User: The target is a DUF7572 domain-containing protein from Rhodococcus, or possibly one domain of it: MPTATRIGTDIGGYAGVAHHYRLSEPLDGHDLVVVFAVDMPGTQHDETVIVGAREDGSAHLMNRLPGSLVGWADHEKALALAGYNVVDAVPDEGTSVDV

The starting design is a three-helix minibinder: SNLSESEIVDILLELLPDLYVILYALGSMSEKERKKYAKIIREDAEVILKFAKSQGSSAYDVVISHAEYLLSEVAKQ

The two are predicted to dock like this:
Amino acid sequence: MPTATRIGTDIGGYAGVAHHYRLSEPLDGHDLVVVFAVDMPGTQHDETVIVGAREDGSAHLMNRLPGSLVGWADHEKALALAGYNVVDAVPDEGTSVDV
Amino acid sequence: SNLSESEIVDILLELLPDLYVILYALGSMSEKERKKYAKIIREDAEVILKFAKSQGSSAYDVVISHAEYLLSEVAKQ
Repeated sequence: MPTATRIGTDIGGYAGVAHHYRLSEPLDGHDLVVVFAVDMPGTQHDETVIVGAREDGSAHLMNRLPGSLVGWADHEKALALAGYNVVDAVPDEGTSVDV
Repeated sequence: SNLSESEIVDILLELLPDLYVILYALGSMSEKERKKYAKIIREDAEVILKFAKSQGSSAYDVVISHAEYLLSEVAKQ
């Protein structure tokens, strides 16, 4: 099953709570995404949006990617709808630090 | 076979979320990219606003409000 590894937590520059993920398989050609949960003005509902991202966490593609959803502020649910299982960040060189 | 007023309003409301996604991600971008995408928001919101106002119908009030909000927010960039 494809995985989404969180490589950044609550990163800056986005509205709401934004997390940065590396995907084991590309989503519409993107190996990296940011998922942010925001209450969009004019909808008055929580939304979770997936956008393509760069290594530094900046947005690369501004279109909503598959898995983006309305009515929920839930990063893991959006990625699951996109077909990805969220996993914890991989420690440097595969070793755990500060367990 | 013409689209009803409510169908046109629904189409316009479906376009707006993409502009909001750009607006909400602007803070993650370089100055060059912010200017590029702010211009895109401004241009698209202006087209939407002019069309919605030209209809002369209160059915478009919500679309007008969104377009004006987007223009106001992008002007801060």

What is the site like?

Reply: The target's strands offer a hydrophobic patch, including Phe36, Val38 and Val49, bordered by loops carrying Tyr14, Met40, Met62 and Arg64. All structures and binding effects here are computed estimates that experiments would need to confirm.

User: Each step mutates the template, the best binder so far. Binder Ala25 rests against target Tyr14. Would it bind better or worse after A25N?

Reply: Worse, the prediction suggests. No reliable pose emerges, but a larger, polar amide may fit poorly beside that aromatic ring.

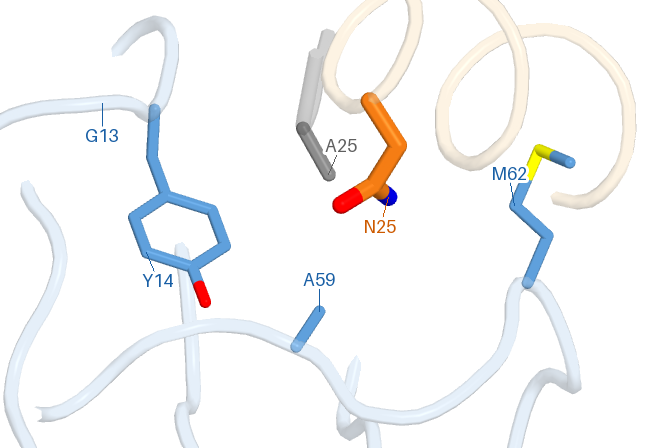
A25N near target Tyr14 and Met62, with the old side chain gray, the new one orange and target residues blue. Here and below, any dashes link polar atoms that lie close in one sampled model; the text counts only contacts that most of the models share.

User: Val21 touches target Val49 and Arg64, Met29 touches target Met62, and Tyr69 touches target Pro41. Is V21N+M29Y+Y69M going to bind worse?

Reply: Yes, it is predicted to be worse, and its placement is uncertain. An amide facing the hydrophobic patch is a plausible cause, though the other mutations could contribute.

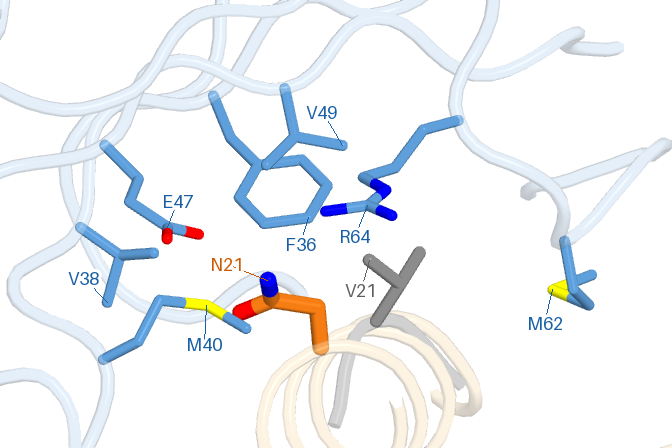
V21N, overlaid on the template's pose, near target Phe36, Val49 and Arg64.

User: Val21 lies against target Val49 and Arg64, Gln55 has no stable contact, and His66 grazes target Pro41. What is your best estimate: does V21I+Q55K+H66N strengthen, weaken or preserve binding?

Reply: It strengthens binding greatly, by this estimate, and becomes the template. Ile21 keeps valine's partners and adds target Phe36 and Val38, while Asn66 hydrogen-bonds to the target's Pro41 backbone. Binder Leu16 and Pro17 now meet target Met40, and Pro17 also reaches target His45. Fuller hydrophobic packing and the new hydrogen bond may both help, but their effects cannot be separated.

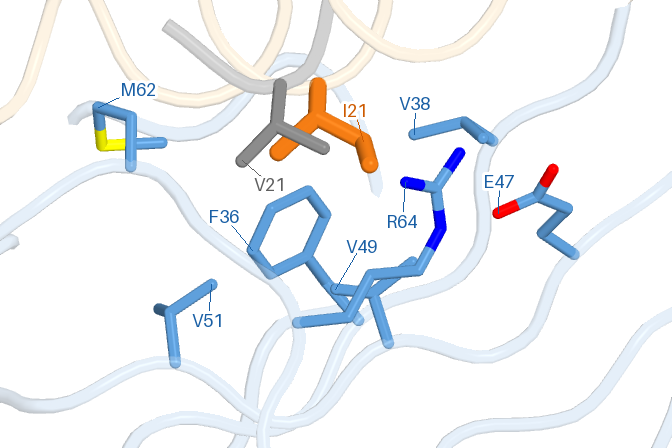
V21I near target Phe36, Val38, Val49 and Arg64.

User: Asp18 forms a salt bridge with target Arg64, Ile21 covers the patch, and Ile22 touches target Met62. Is D18A+I21L+I22E a worse binder than the template?

Reply: Yes, far worse in the prediction, with no dependable pose. Losing the salt bridge, reshaping position 21 and placing a charge beside methionine could each cost something.

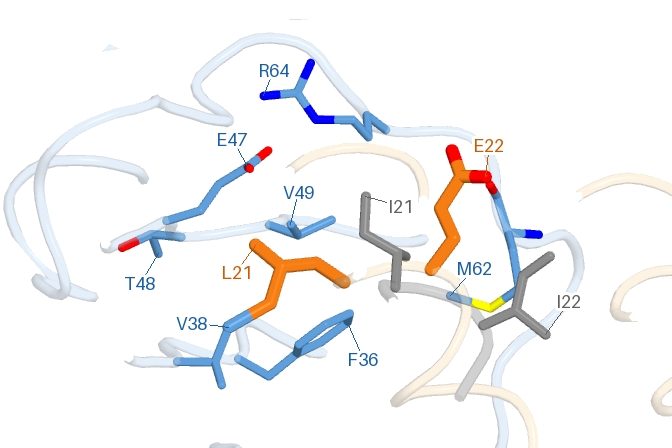
I21L and I22E near target Val49, Met62 and Arg64.

User: Besides Ile21, Tyr24 also lies on the patch, hydrogen-bonding to target Ala15 and Asp39, while Tyr69 touches target Pro41. Would binding be better or worse after I21F+Y24Q+Y69W?

Reply: Much worse, as modelled. The new contacts are unresolved, but phenylalanine may crowd position 21, and glutamine gives up a broad aromatic surface.

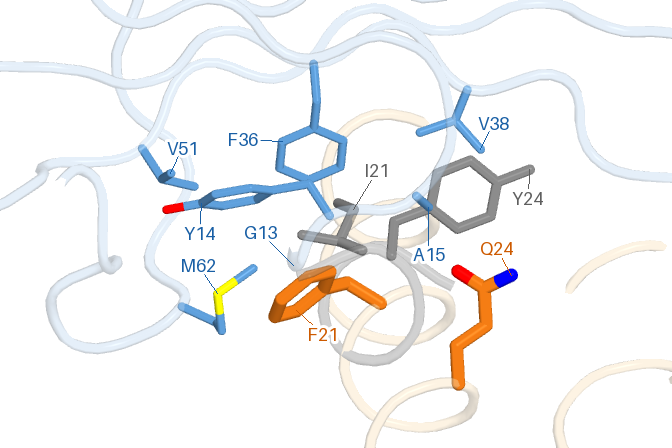
I21F and Y24Q near target Ala15, Phe36 and Val38.

User: Asp18 pairs with target Arg64, Tyr20 leans on target Met40 and Pro41, and Asn66 bonds to that proline's backbone. Is D18K+Y20N+N66D going to bind worse?

Reply: Yes, a large loss is predicted, without a trustworthy pose. Lysine may repel the arginine, asparagine offers less packing surface than tyrosine, and aspartate cannot donate a hydrogen bond to a backbone carbonyl.

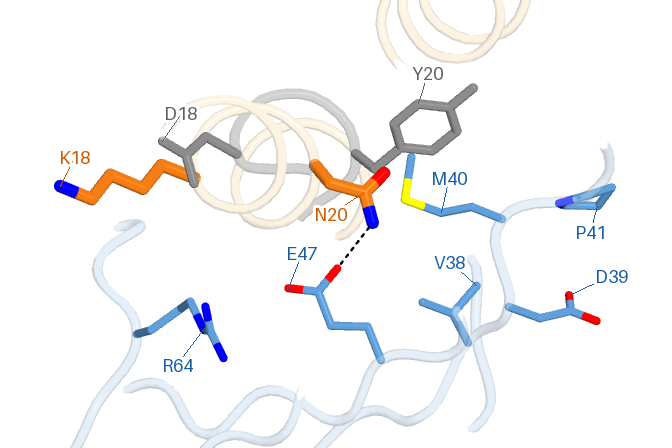
Y20N and D18K near target Met40, Pro41 and Arg64.

User: Leu16 touches target Met40, Tyr24 spans the patch, and Lys32 has no lasting partner. Do you estimate that L16V+Y24N+K32E strengthens, weakens or preserves binding?

Reply: It weakens binding sharply, by this estimate. Asn24 keeps the backbone bond to target Ala15 and some packing, but loses target Ala37 and Asp39. Val16 and Glu32 make no stable contact, and binder Pro17 leaves target His45, although binder Asn66 gains target Gly42. The shorter side chains probably cover the site less fully.

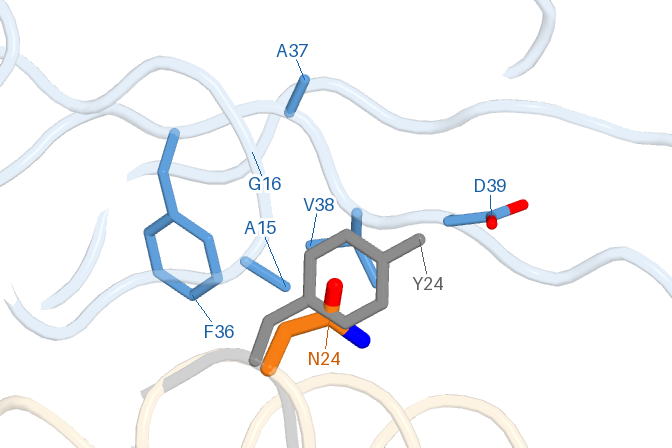
Y24N near target Ala15, Phe36, Ala37, Val38 and Asp39.

User: Asp18 pairs with target Arg64, Ile21 sits on the patch, and Ala25 now touches target Tyr14 and Met62. Is D18S+I21T+A25S worse than the template?

Reply: Yes, it is expected to bind far worse. No clear pose emerges, but removing a charge pair and putting hydroxyls into nonpolar contacts are plausible reasons.

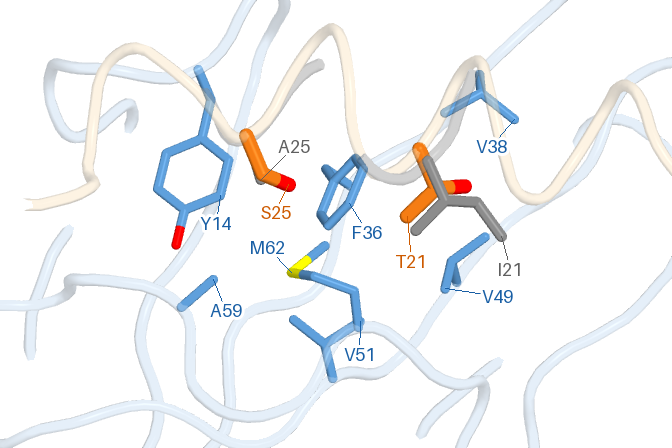
I21T and A25S, overlaid on the template's pose, near target Tyr14, Phe36 and Val49.

User: Glu33 forms a salt bridge with target Arg54. Would the binder do better or worse after E33Q?

Reply: Neither, predicted binding is similar, and the template keeps Glu33. Gln33 has no persistent target contact, which suggests this salt bridge contributes little.

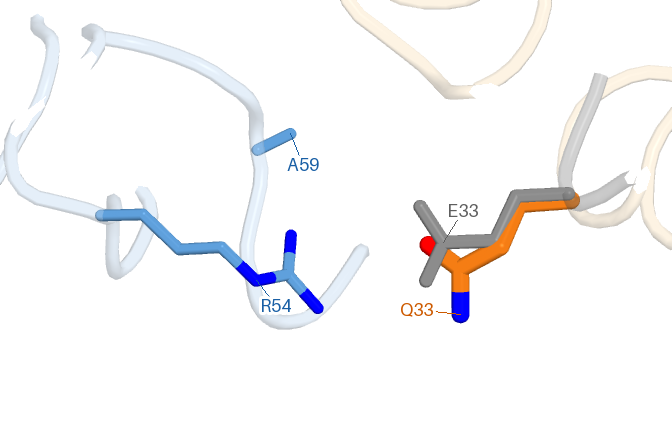
E33Q near target Arg54 and Ala59.

User: Ala25 nestles against target Tyr14 and Met62, Gly27 shares a backbone hydrogen bond with target Gly13, and Glu33 pairs with target Arg54. Is A25Y+G27M+E33I going to bind worse?

Reply: Yes, far worse by computation, and it cannot be placed reliably. Since that salt bridge seems dispensable, added bulk at positions 25 and 27 is the likelier problem, perhaps holding the backbones apart.

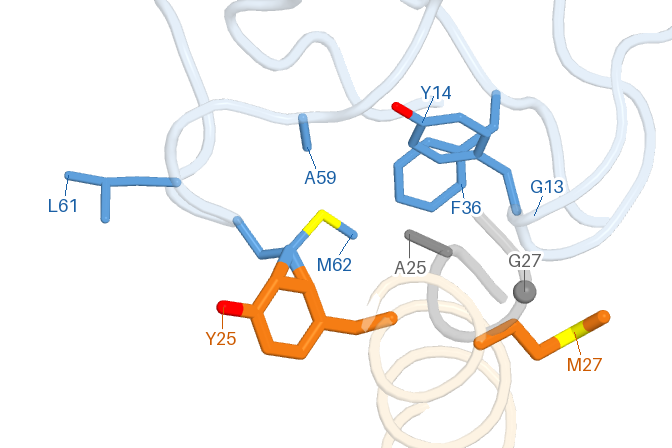
A25Y and G27M near target Gly13, Tyr14 and Met62.

User: Ser28 touches target Gly13, Tyr14 and Ser58, and hydrogen-bonds to the target backbone at Gly13 and Ala59. Would you expect S28N to strengthen, weaken or preserve binding?

Reply: Weaken it, by this estimate. Asn28 gains bonds to the target backbone at Gly12 and Ser58 but loses the one to Ala59. Serine's compact hydroxyl probably suits this loop better, so extra hydrogen bonds need not help.

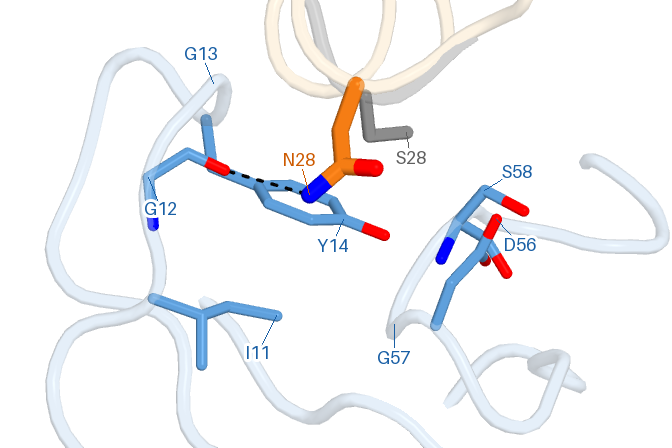
S28N near target Gly12, Gly13, Tyr14 and Ser58.

User: Pro17 contacts target Met40 and His45. Is the binder worse than the template after P17F?

Reply: No, it is predicted to bind better, and becomes the template. Phe17 keeps both partners and adds target Val38, Glu47 and Arg64. Binder Leu13 takes over from Leu16 against target Met40, and binder Tyr69 leaves target Pro41. The ring likely fills space that proline cannot reach, and removing proline may also ease the helix.

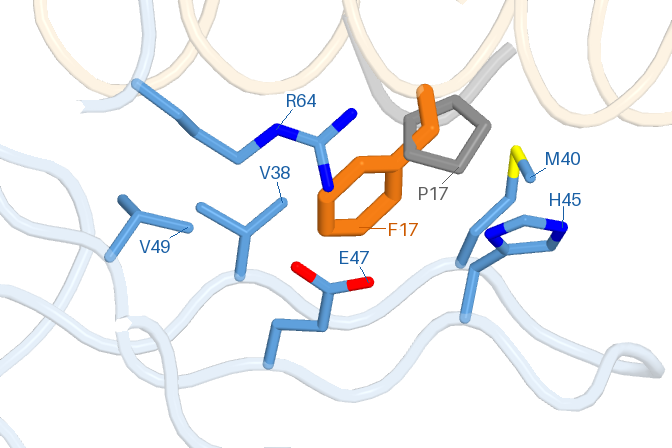
P17F near target Val38, Met40, His45, Glu47 and Arg64.

User: Leu16 now only brushes target Met40, Tyr24 lies across the patch, and Leu26 skims target Gly13. Would binding be better or worse after L16F+Y24Q+L26E?

Reply: Far worse, according to the prediction, with the pose left uncertain. Every variant replacing Tyr24 so far fares badly, which points to the lost ring, though none changes it alone.

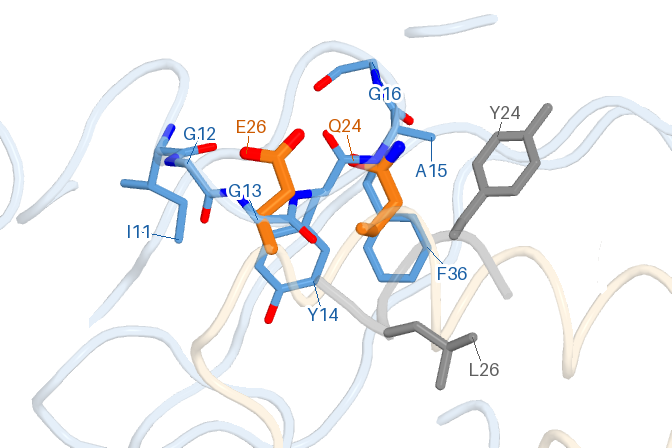
Y24Q and L26E, overlaid on the template's pose, near target Gly13, Ala15 and Phe36.

User: In this template, Ile21 presses against target Phe36 and Val49. Is I21Q going to bind worse?

Reply: Yes, predicted binding is far worse. There is no dependable pose, but this mutation isolates the position: burying a polar amide against the hydrophobic patch is probably costly.

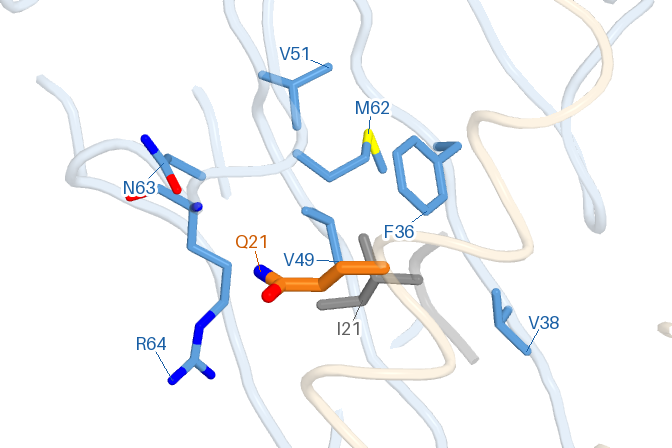
I21Q near target Phe36, Val38 and Val49.

User: Phe17 reaches from target Met40 to Arg64, while Tyr20 and Asn66 both contact target Met40 and Pro41. By your estimate, does F17N+Y20F+N66Y strengthen, weaken or preserve binding?

Reply: It weakens binding greatly, as computed. Asn17 keeps only target Met40 and adds a hydrogen bond to target Thr43. Phe20 retains tyrosine's partners, while Tyr66 touches target Pro41 and Gly42 without the backbone bond. Binder Tyr69 regains that proline, but binder Leu13 and Tyr24 lose packing. Positions 17 and 66 seem the likelier causes.

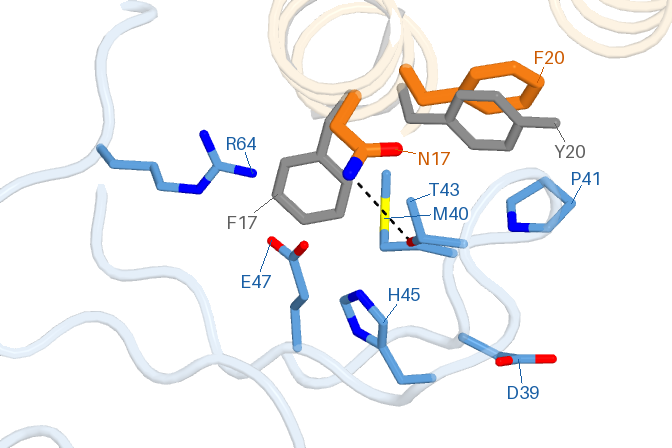
F17N and Y20F near target Met40, Pro41, Thr43 and His45.

User: Ile22 touches target Met62. Is I22V a worse binder than the template?

Reply: No, it is expected to bind about the same, and the template keeps Ile22. Binder Val22 and Ala25 both lose touch with that methionine, suggesting these contacts are minor.

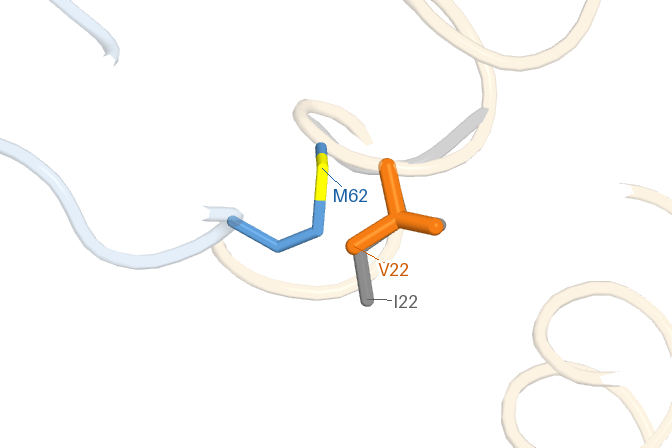
I22V beside target Met62.

User: Which design comes out best?

Reply: The one carrying P17F+V21I+Q55K+H66N, with a confidently modelled interface and far better predicted binding than the start: SNLSESEIVDILLELLFDLYIILYALGSMSEKERKKYAKIIREDAEVILKFAKSKGSSAYDVVISNAEYLLSEVAKQ

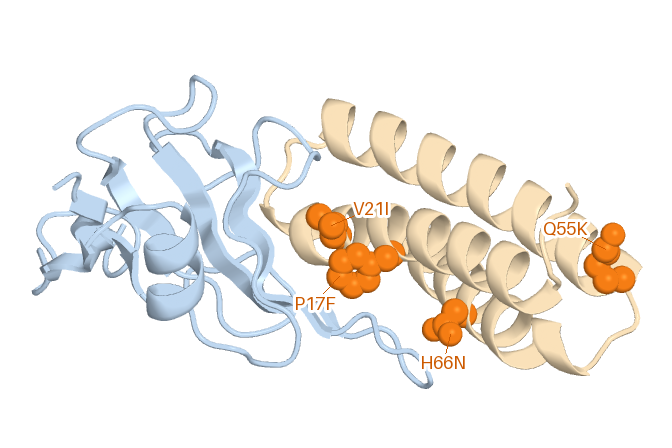
The whole final complex, with the target pale blue, the binder pale orange and the mutated side chains as orange spheres.

User: What does this target want from a binder?

Reply: The predictions favor a first helix with a hydrophobic face: an aromatic ring at 17, isoleucine at 21 and probably tyrosine at 24, together covering target Phe36, Val38 and Val49. Beside target Tyr14, they favor the binder's small Ala25 and Ser28.

Binder Asp18 opposite target Arg64, and binder Tyr20 and Asn66 beside target Pro41, also look useful, though that evidence comes from combined mutations. Positions 22 and 33 tolerate conservative changes. The predictions argue against polar side chains on the hydrophobic patch, shrinking the aromatic residues, and adding bulk where the two backbones come close.